The binder covers a surface of helices, loops and short stretches of strand on the Toxoplasma gondii activator of Hsp90 ATPase 1 family protein, where hydrophobic side chains lie among charged ones.

Target: MATQICVEELFAVPAHVLYEAFLDPHQMMRVGLGAPAEIDPKVGGRFSWFNKSIEGEITALTPNKEIQEKWRFAEWEPMVYSDVKMKFDAEESDTTRLTIEQSGIPLTDKFGNGNCDVRVREGWRQHILDRFEKVLGYPRQK

Starting antibody Fv: VH: QVQLVQSGAEVKKPGASVKVSCKAFGYTKTFYYFHWVRQAPGQGLEWVGWIYSYFGQTNYAQKFQGRVTMTRDTSISTAYMELSRLRSDDTAVYYCARGDDFMRIMSIWGQGTMVTVSS VL: DIQMTQSPSSVSASVGDRVTIACRASESIDFLLNWYQQRPGKAPQLLIYAFSFPHSGVPSRFSGSGSGTDFTLTINSLQPEDFATYYCQQDNDDQDTFGGGTKLEIK

Computed backbone of the complex, before any changes:
Amino acid sequence: MATQICVEELFAVPAHVLYEAFLDPHQMMRVGLGAPAEIDPKVGGRFSWFNKSIEGEITALTPNKEIQEKWRFAEWEPMVYSDVKMKFDAEESDTTRLTIEQSGIPLTDKFGNGNCDVRVREGWRQHILDRFEKVLGYPRQK
Amino acid sequence: QVQLVQSGAEVKKPGASVKVSCKAFGYTKTFYYFHWVRQAPGQGLEWVGWIYSYFGQTNYAQKFQGRVTMTRDTSISTAYMELSRLRSDDTAVYYCARGDDFMRIMSIWGQGTMVTVSS
Amino acid sequence: DIQMTQSPSSVSASVGDRVTIACRASESIDFLLNWYQQRPGKAPQLLIYAFSFPHSGVPSRFSGSGSGTDFTLTINSLQPEDFATYYCQQDNDDQDTFGGGTKLEIK
């Protein structure tokens, strides 16, 4: 059986700023505090983040509005991918609501650990979105 | 709550090799850098290199290239550093250290292993 | 290799003082600088990562600042347990270079 998560944050930046940060290997590396990142920013393009600990493929791009991906931790069973949908909803010229919906998260990794959904949620909040504010300088709002 | 426990002190002759182990206890993450850092008596910290746990990729300080080999056994949460062709100026405490998940920082340190190289 | 230069090499201060320790990189390391504390006879401990983020459990009197090539560690209201050696370390490239250390002595 698989699980899903939803994470939402309001950032005081235009939608294109957030959208482009997820497709820019330099910003991805800064979020990773120097860990290597690679991305081919097109539909069908492969990506890796946090020195290949996260990898996947872009499955849809709607400029400044949506990114969809096949996404996995390398520790998951081979060929097991979750589905990520990132939505960028501009609410004012200076603010954007980012919603991350991720489904198909396995119950256990290939080592038998049963915390995959917790690690995914913590990863988004602690290692990515928190660092958008603290490292990239994109302020969050309430 | 991860704890790193290193193997015991070693006394070696010049020209020999030494292999130091570092075992992680507690909740062990999958993707982390195991660093080795040494400190000669009365001296500062010197980075020796790291091994990335999941992929086994290594990166060594230039000074040690060709003399150091880092390995790990993920099944027992243990990292190893082997230093060959020892000389007296390799006398130091050798620390292992690791970061939290995905991070190169050294947030958790072992107790250190004294390696003494004397003729 | 990026060279990390710490200054001063040692400093004497009294409890309650404000102490500033400098670290300079030979080329830009962006924000990728870490600070460690090593008490006598102990393994190092992480204080600050990514130049300004305190590690879990680090007292608020410790703060980091800077960018690019010039970074500082500040200890406000020095306490007796702060007697230690402090090291900066960069991880901007594939070499995790340490500075030479700053020994903090209590008057």

Every structure and effect here comes from prediction, not measurement. Numbering is sequential along each chain and follows no antibody scheme. Binder residues are labelled heavy or light, and the parent is the best design so far.

## Variant 1

Heavy Y52G removes a CDR-H2 tyrosine that lies against target Asn51 and hydrogen-bonds to the target Phe50 backbone. Taken on its own, the mutation appears to strongly disfavor predicted binding. The complex cannot be placed reliably; glycine probably leaves a gap and loosens the loop.

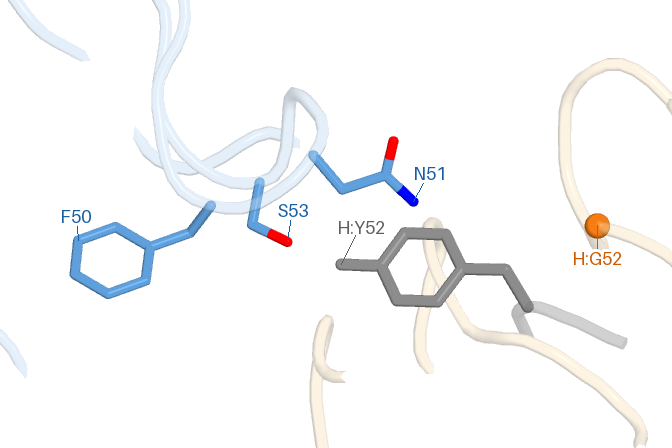
Heavy Y52G, with the old side chain gray, the new residue orange, and target Phe50, Asn51 and Ser53 blue. Each close-up shows one of several predicted models, with close polar atoms joined by dashes; the text follows the consensus of the predictions, so the two can differ.

## Variant 2

Heavy F31L+Y54L comes with light D91Y. Both heavy-chain rings contact target Ala74 and Glu75, while light Asp91 grazes target Leu33. Following these mutations, the binder is predicted to bind far more weakly. No dependable pose emerges, and the three effects cannot be separated.

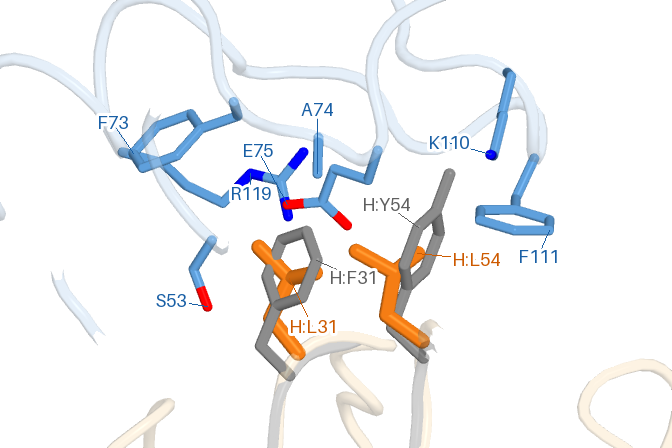
Heavy F31L+Y54L near target Ser53, Ala74, Glu75 and Phe111.

## Variant 3

Heavy F31L alone replaces the CDR-H1 ring resting on target Ser53, Ala74 and Glu75. Versus the parent, the variant is predicted to bind tighter, and it is carried forward. Leucine retains target Ser53 and Glu75, and heavy residues 30 and 31 gain backbone hydrogen bonds to that glutamate, although heavy Tyr52 loses its bond to target Phe50. A smaller hydrophobic side chain may let the loop settle closer.

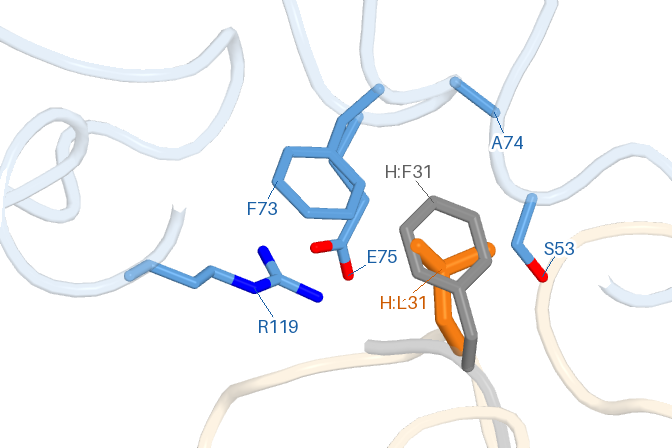
Heavy F31L beside target Ser53, Ala74 and Glu75.

## Variant 4

Heavy Y54L replaces a CDR-H2 tyrosine that touches target Ala74, Glu75 and Phe111 and hydrogen-bonds to target Lys110 and the Ala74 backbone. The variant is a drop, with worse predicted binding. Leucine reaches only target Ala74. Lacking the ring and hydroxyl, it likely gives up contacts that nothing in this background makes up for.

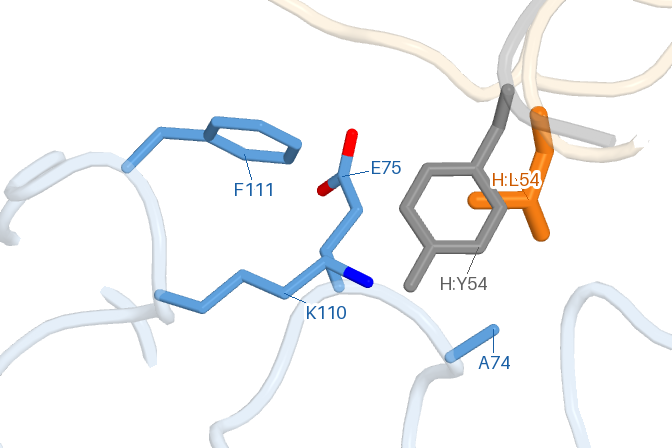
Heavy Y54L with target Ala74, Glu75, Lys110 and Phe111.

## Variant 5

Heavy F55Q puts an amide where a CDR-H2 ring leans on target Lys52 and Ala74. In predicted binding, the advantage goes to the parent by a wide margin. The pose is too uncertain to read, but the loop as it stands may rely on that ring beside heavy Tyr54.

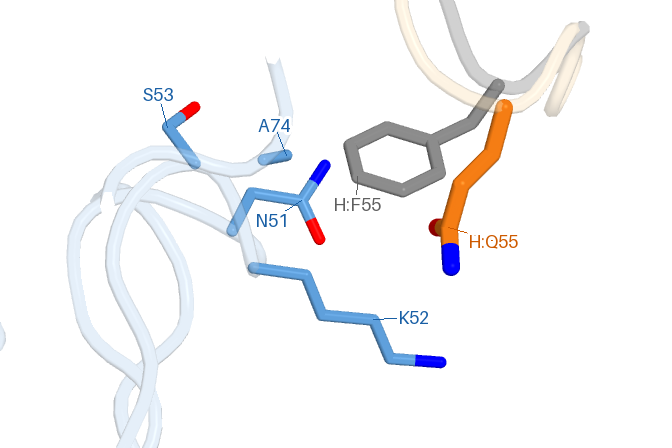
Heavy F55Q laid onto the parent's pose, near target Lys52 and Ala74.

## Variant 6

Heavy T28S+K29S+M103N alters CDR-H1 and CDR-H3. The threonine hydrogen-bonds to target Asn113, the lysine lies against target Arg119, and the methionine touches target Leu33, Phe50 and Arg131. Predicted association is favored over the parent, so all three stay.

Heavy Ser28 keeps the threonine's bond, heavy Ser29 hydrogen-bonds to target Arg119, and heavy Asn103 only brushes target Arg131. Relieving repulsion between two positive side chains is a plausible reason, though no mutation is isolated.

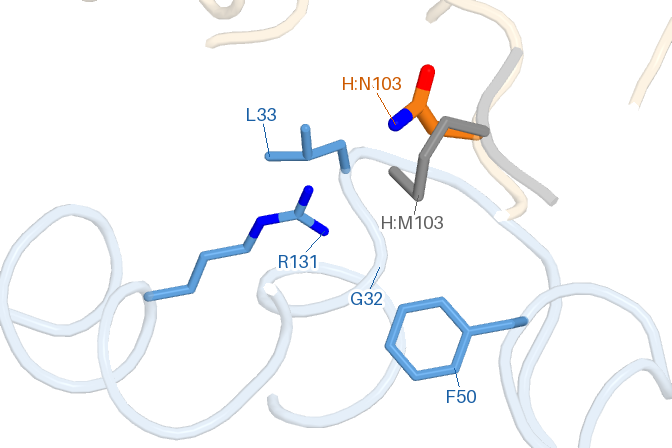
Heavy M103N among target Leu33, Phe50 and Arg131.

## Variant 7

Heavy S28T+Y52S+F55Y+I105G changes residues that respectively contact target Asn113, Ser53, Lys52 with Ala74, and, faintly, Leu33. Taken together, the mutations appear to strongly disfavor predicted binding. Heavy Ser52 and Gly105 make no lasting contact, and heavy Thr28 and Tyr55 only skim the target. Loss of heavy Tyr52 is a suspect, given variant 1.

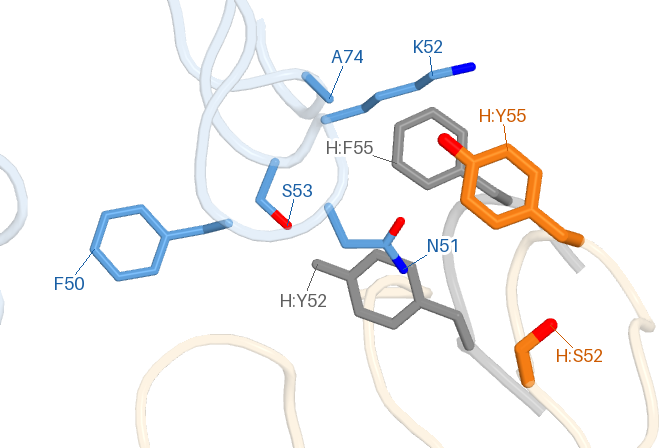
Heavy Y52S+F55Y near target Asn51, Lys52 and Ser53.

## Variant 8

Heavy F102Y adds a hydroxyl to the CDR-H3 ring nestled among target Phe50, Ser53, Phe73 and His127. Following this mutation, the binder is expected to bind about as strongly as before, and the parent stays. Tyrosine keeps the same neighbors, suggesting that the ring does the work.

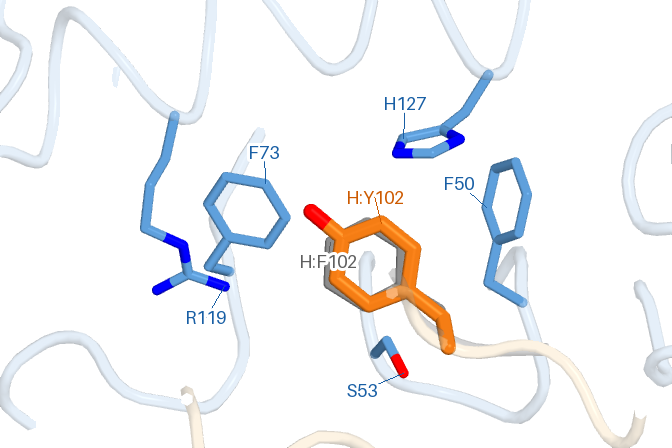
Heavy F102Y among target Phe50, Ser53, Phe73 and His127.

## Variant 9

Light N92G removes a CDR-L3 side chain with no stable target contact. Versus the parent, the variant binds tighter in the prediction and replaces it. Glycine makes no stable contact either, but heavy Tyr33 now rests on target Asn51 and heavy Arg104 hydrogen-bonds to the target Gly34 backbone. Local contacts do not explain the gain, which may be indirect.

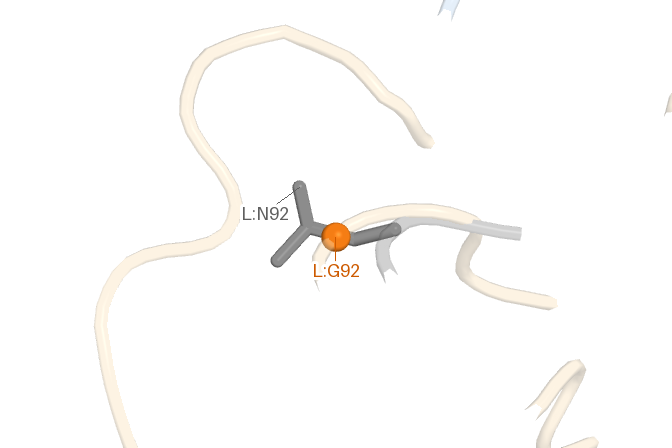
Light N92G, with no target residue close enough to draw.

## Variant 10

Heavy Y33R replaces the CDR-H1 tyrosine that both leans on and hydrogen-bonds to target Asn51. This one is a drop; modelled binding is worse. Arginine merely grazes target Pro36 and Asn51, and heavy Gln57 also loses its bond to that asparagine. A flexible, charged chain seems a poor substitute for the ring at this neutral site.

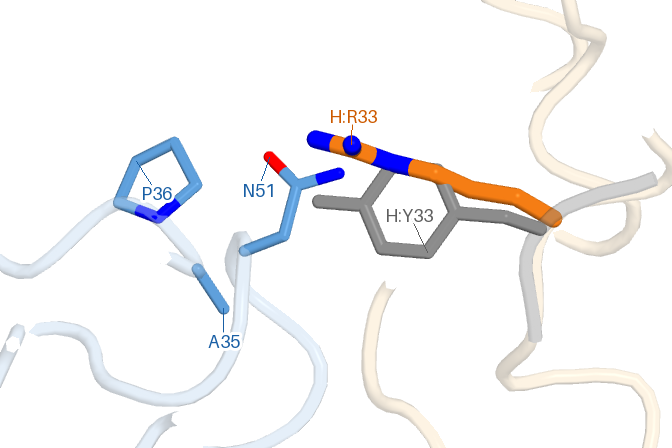
Heavy Y33R near target Ala35, Pro36 and Asn51.

## Variant 11

Heavy Y52S+Y54L joins light D91Y. Heavy Tyr52 bonds to target Ser53, heavy Tyr54 spans target Ala74, Glu75, Lys110 and Phe111, and light Asp91 brushes target Leu33 and Gly34. On computed binding, the advantage is the parent's. Light Tyr91 gains a hydrogen bond to the target Leu33 backbone, but heavy Ser52 disengages and heavy Leu54 offers only packing. The lost hydrogen bonds probably outweigh the new one.

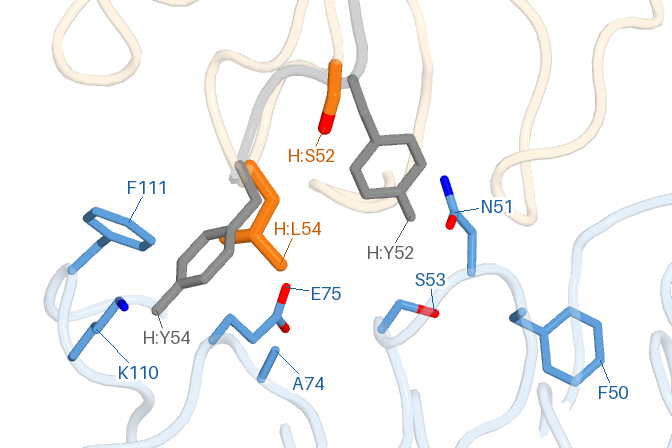
Heavy Y52S+Y54L with target Ser53, Ala74, Glu75 and Lys110.

## Variant 12

Heavy Y54L+F55D+D101I comes with light S52D. The two rings cover a patch including target Lys52, Ala74 and Phe111, heavy Asp101 grazes target His127, and light Ser52 has no steady partner. Predicted association is favored over the parent, and all four are carried forward.

Heavy Leu54 rests on target Lys52 and Ala74, heavy Asp55 just reaches that lysine, and the other two new residues hold no contact. Meanwhile heavy Tyr27 settles against target Asn113 and Arg119, and heavy Ser28 against target Phe111. Closer CDR-H1 packing may compensate for the smaller CDR-H2 side chains. Heavy Y54L loses alone, so its effect seems to depend on the accompanying changes or be outweighed by them.

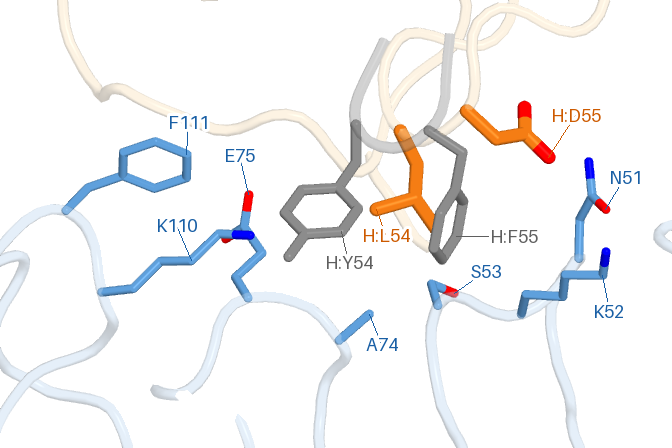
Heavy Y54L+F55D near target Lys52, Ala74 and Phe111.

## Variant 13

Heavy Y27R+S28T+R104Y is paired with light L32R. Heavy Tyr27 and Ser28 engage target Phe111, Asn113 and Arg119, heavy Arg104 skims target Gly34, and light Leu32 touches target Leu33. As a set, the mutations appear to disfavor predicted binding.

Heavy Arg27 forms salt bridges with target Glu75 and Asp109 but sits near target Arg119. Heavy Thr28 preserves the serine's contacts, and heavy Tyr104 and light Arg32 bond to the target Leu33 backbone. These added contacts do not explain the loss; charge repulsion may contribute.

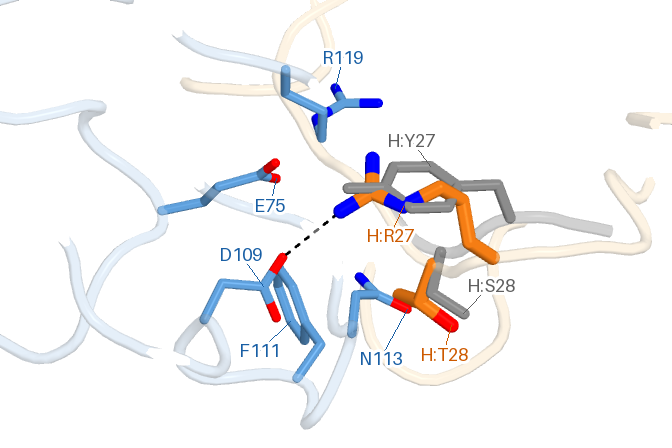
Heavy Y27R+S28T with target Glu75, Asp109, Asn113 and Arg119.

## Variant 14

Light F31I replaces a CDR-L1 ring lying across target Arg30, Leu33 and Val135. Following the mutation, predicted binding is about as strong as before, and the parent is retained. Isoleucine touches only target Val135, so the ring's wider reach seems dispensable.

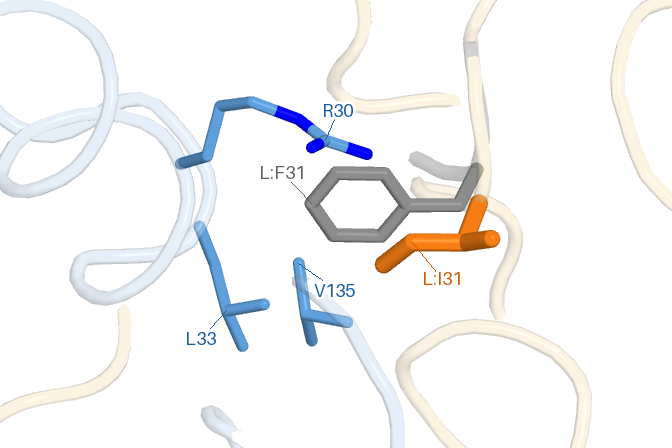
Light F31I beside target Arg30, Leu33 and Val135.

## Variant 15

Heavy S28G+S29R+Y33L changes residues that hydrogen-bond to target Asn113, Glu75 and Asn51, respectively. Versus the parent, the variant is predicted to bind much more weakly and is set aside. Heavy Gly28 loses contact, heavy Leu33 touches target Asn51 without a hydrogen bond, and heavy Arg29 pairs with target Glu75 while approaching target Arg119. Lost bonds and renewed repulsion may both matter.

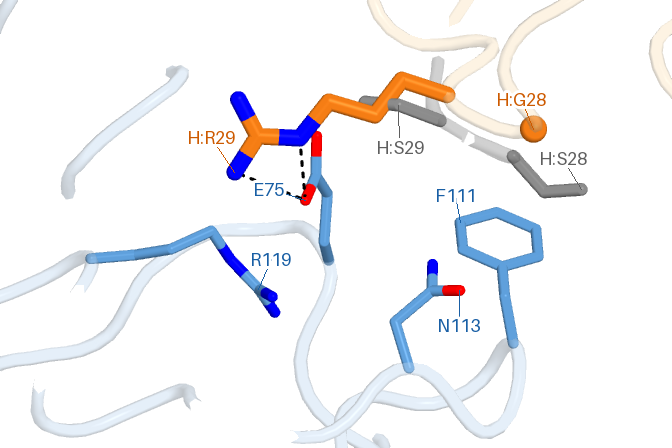
Heavy S28G+S29R near target Glu75, Phe111, Asn113 and Arg119.

## The resulting design

Variant 12 is the best overall, with a confidently modelled interface and predicted binding far better than the start. It carries heavy T28S+K29S+F31L+Y54L+F55D+D101I+M103N and light S52D+N92G.

Final sequence: VH: QVQLVQSGAEVKKPGASVKVSCKAFGYSSTLYYFHWVRQAPGQGLEWVGWIYSLDGQTNYAQKFQGRVTMTRDTSISTAYMELSRLRSDDTAVYYCARGDIFNRIMSIWGQGTMVTVSS VL: DIQMTQSPSSVSASVGDRVTIACRASESIDFLLNWYQQRPGKAPQLLIYAFDFPHSGVPSRFSGSGSGTDFTLTINSLQPEDFATYYCQQDGDDQDTFGGGTKLEIK

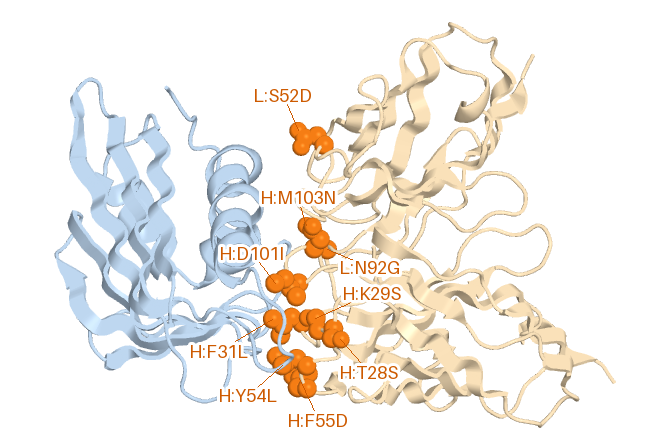
The final complex, with the target pale blue, the binder pale orange and side chains that differ from the start as orange spheres.

The predictions favor a close-fitting, uncharged CDR-H1 along target Glu75, Phe111, Asn113 and Arg119: tyrosine at heavy 27, small polar residues at heavy 28 to 30, and leucine over phenylalanine at heavy 31. They also favor tyrosines at heavy 33 and 52 around target Asn51. At heavy 102, either phenylalanine or tyrosine suits the aromatic cluster of target Phe50, Phe73 and His127.

The light chain covers target Leu33 and Val135 with hydrophobic side chains, accepting isoleucine at light 31, while light Asp30 pairs with target Arg30. Glycine is preferred to asparagine at light 92.

The predictions argue against shrinking heavy Tyr52, and against making heavy Y54L or F55Q alone, although both rings can go as part of a larger change. They also discourage positive charge at heavy 27 or 29: arginine there reaches target Glu75 but crowds target Arg119, and both combinations containing it fare worse.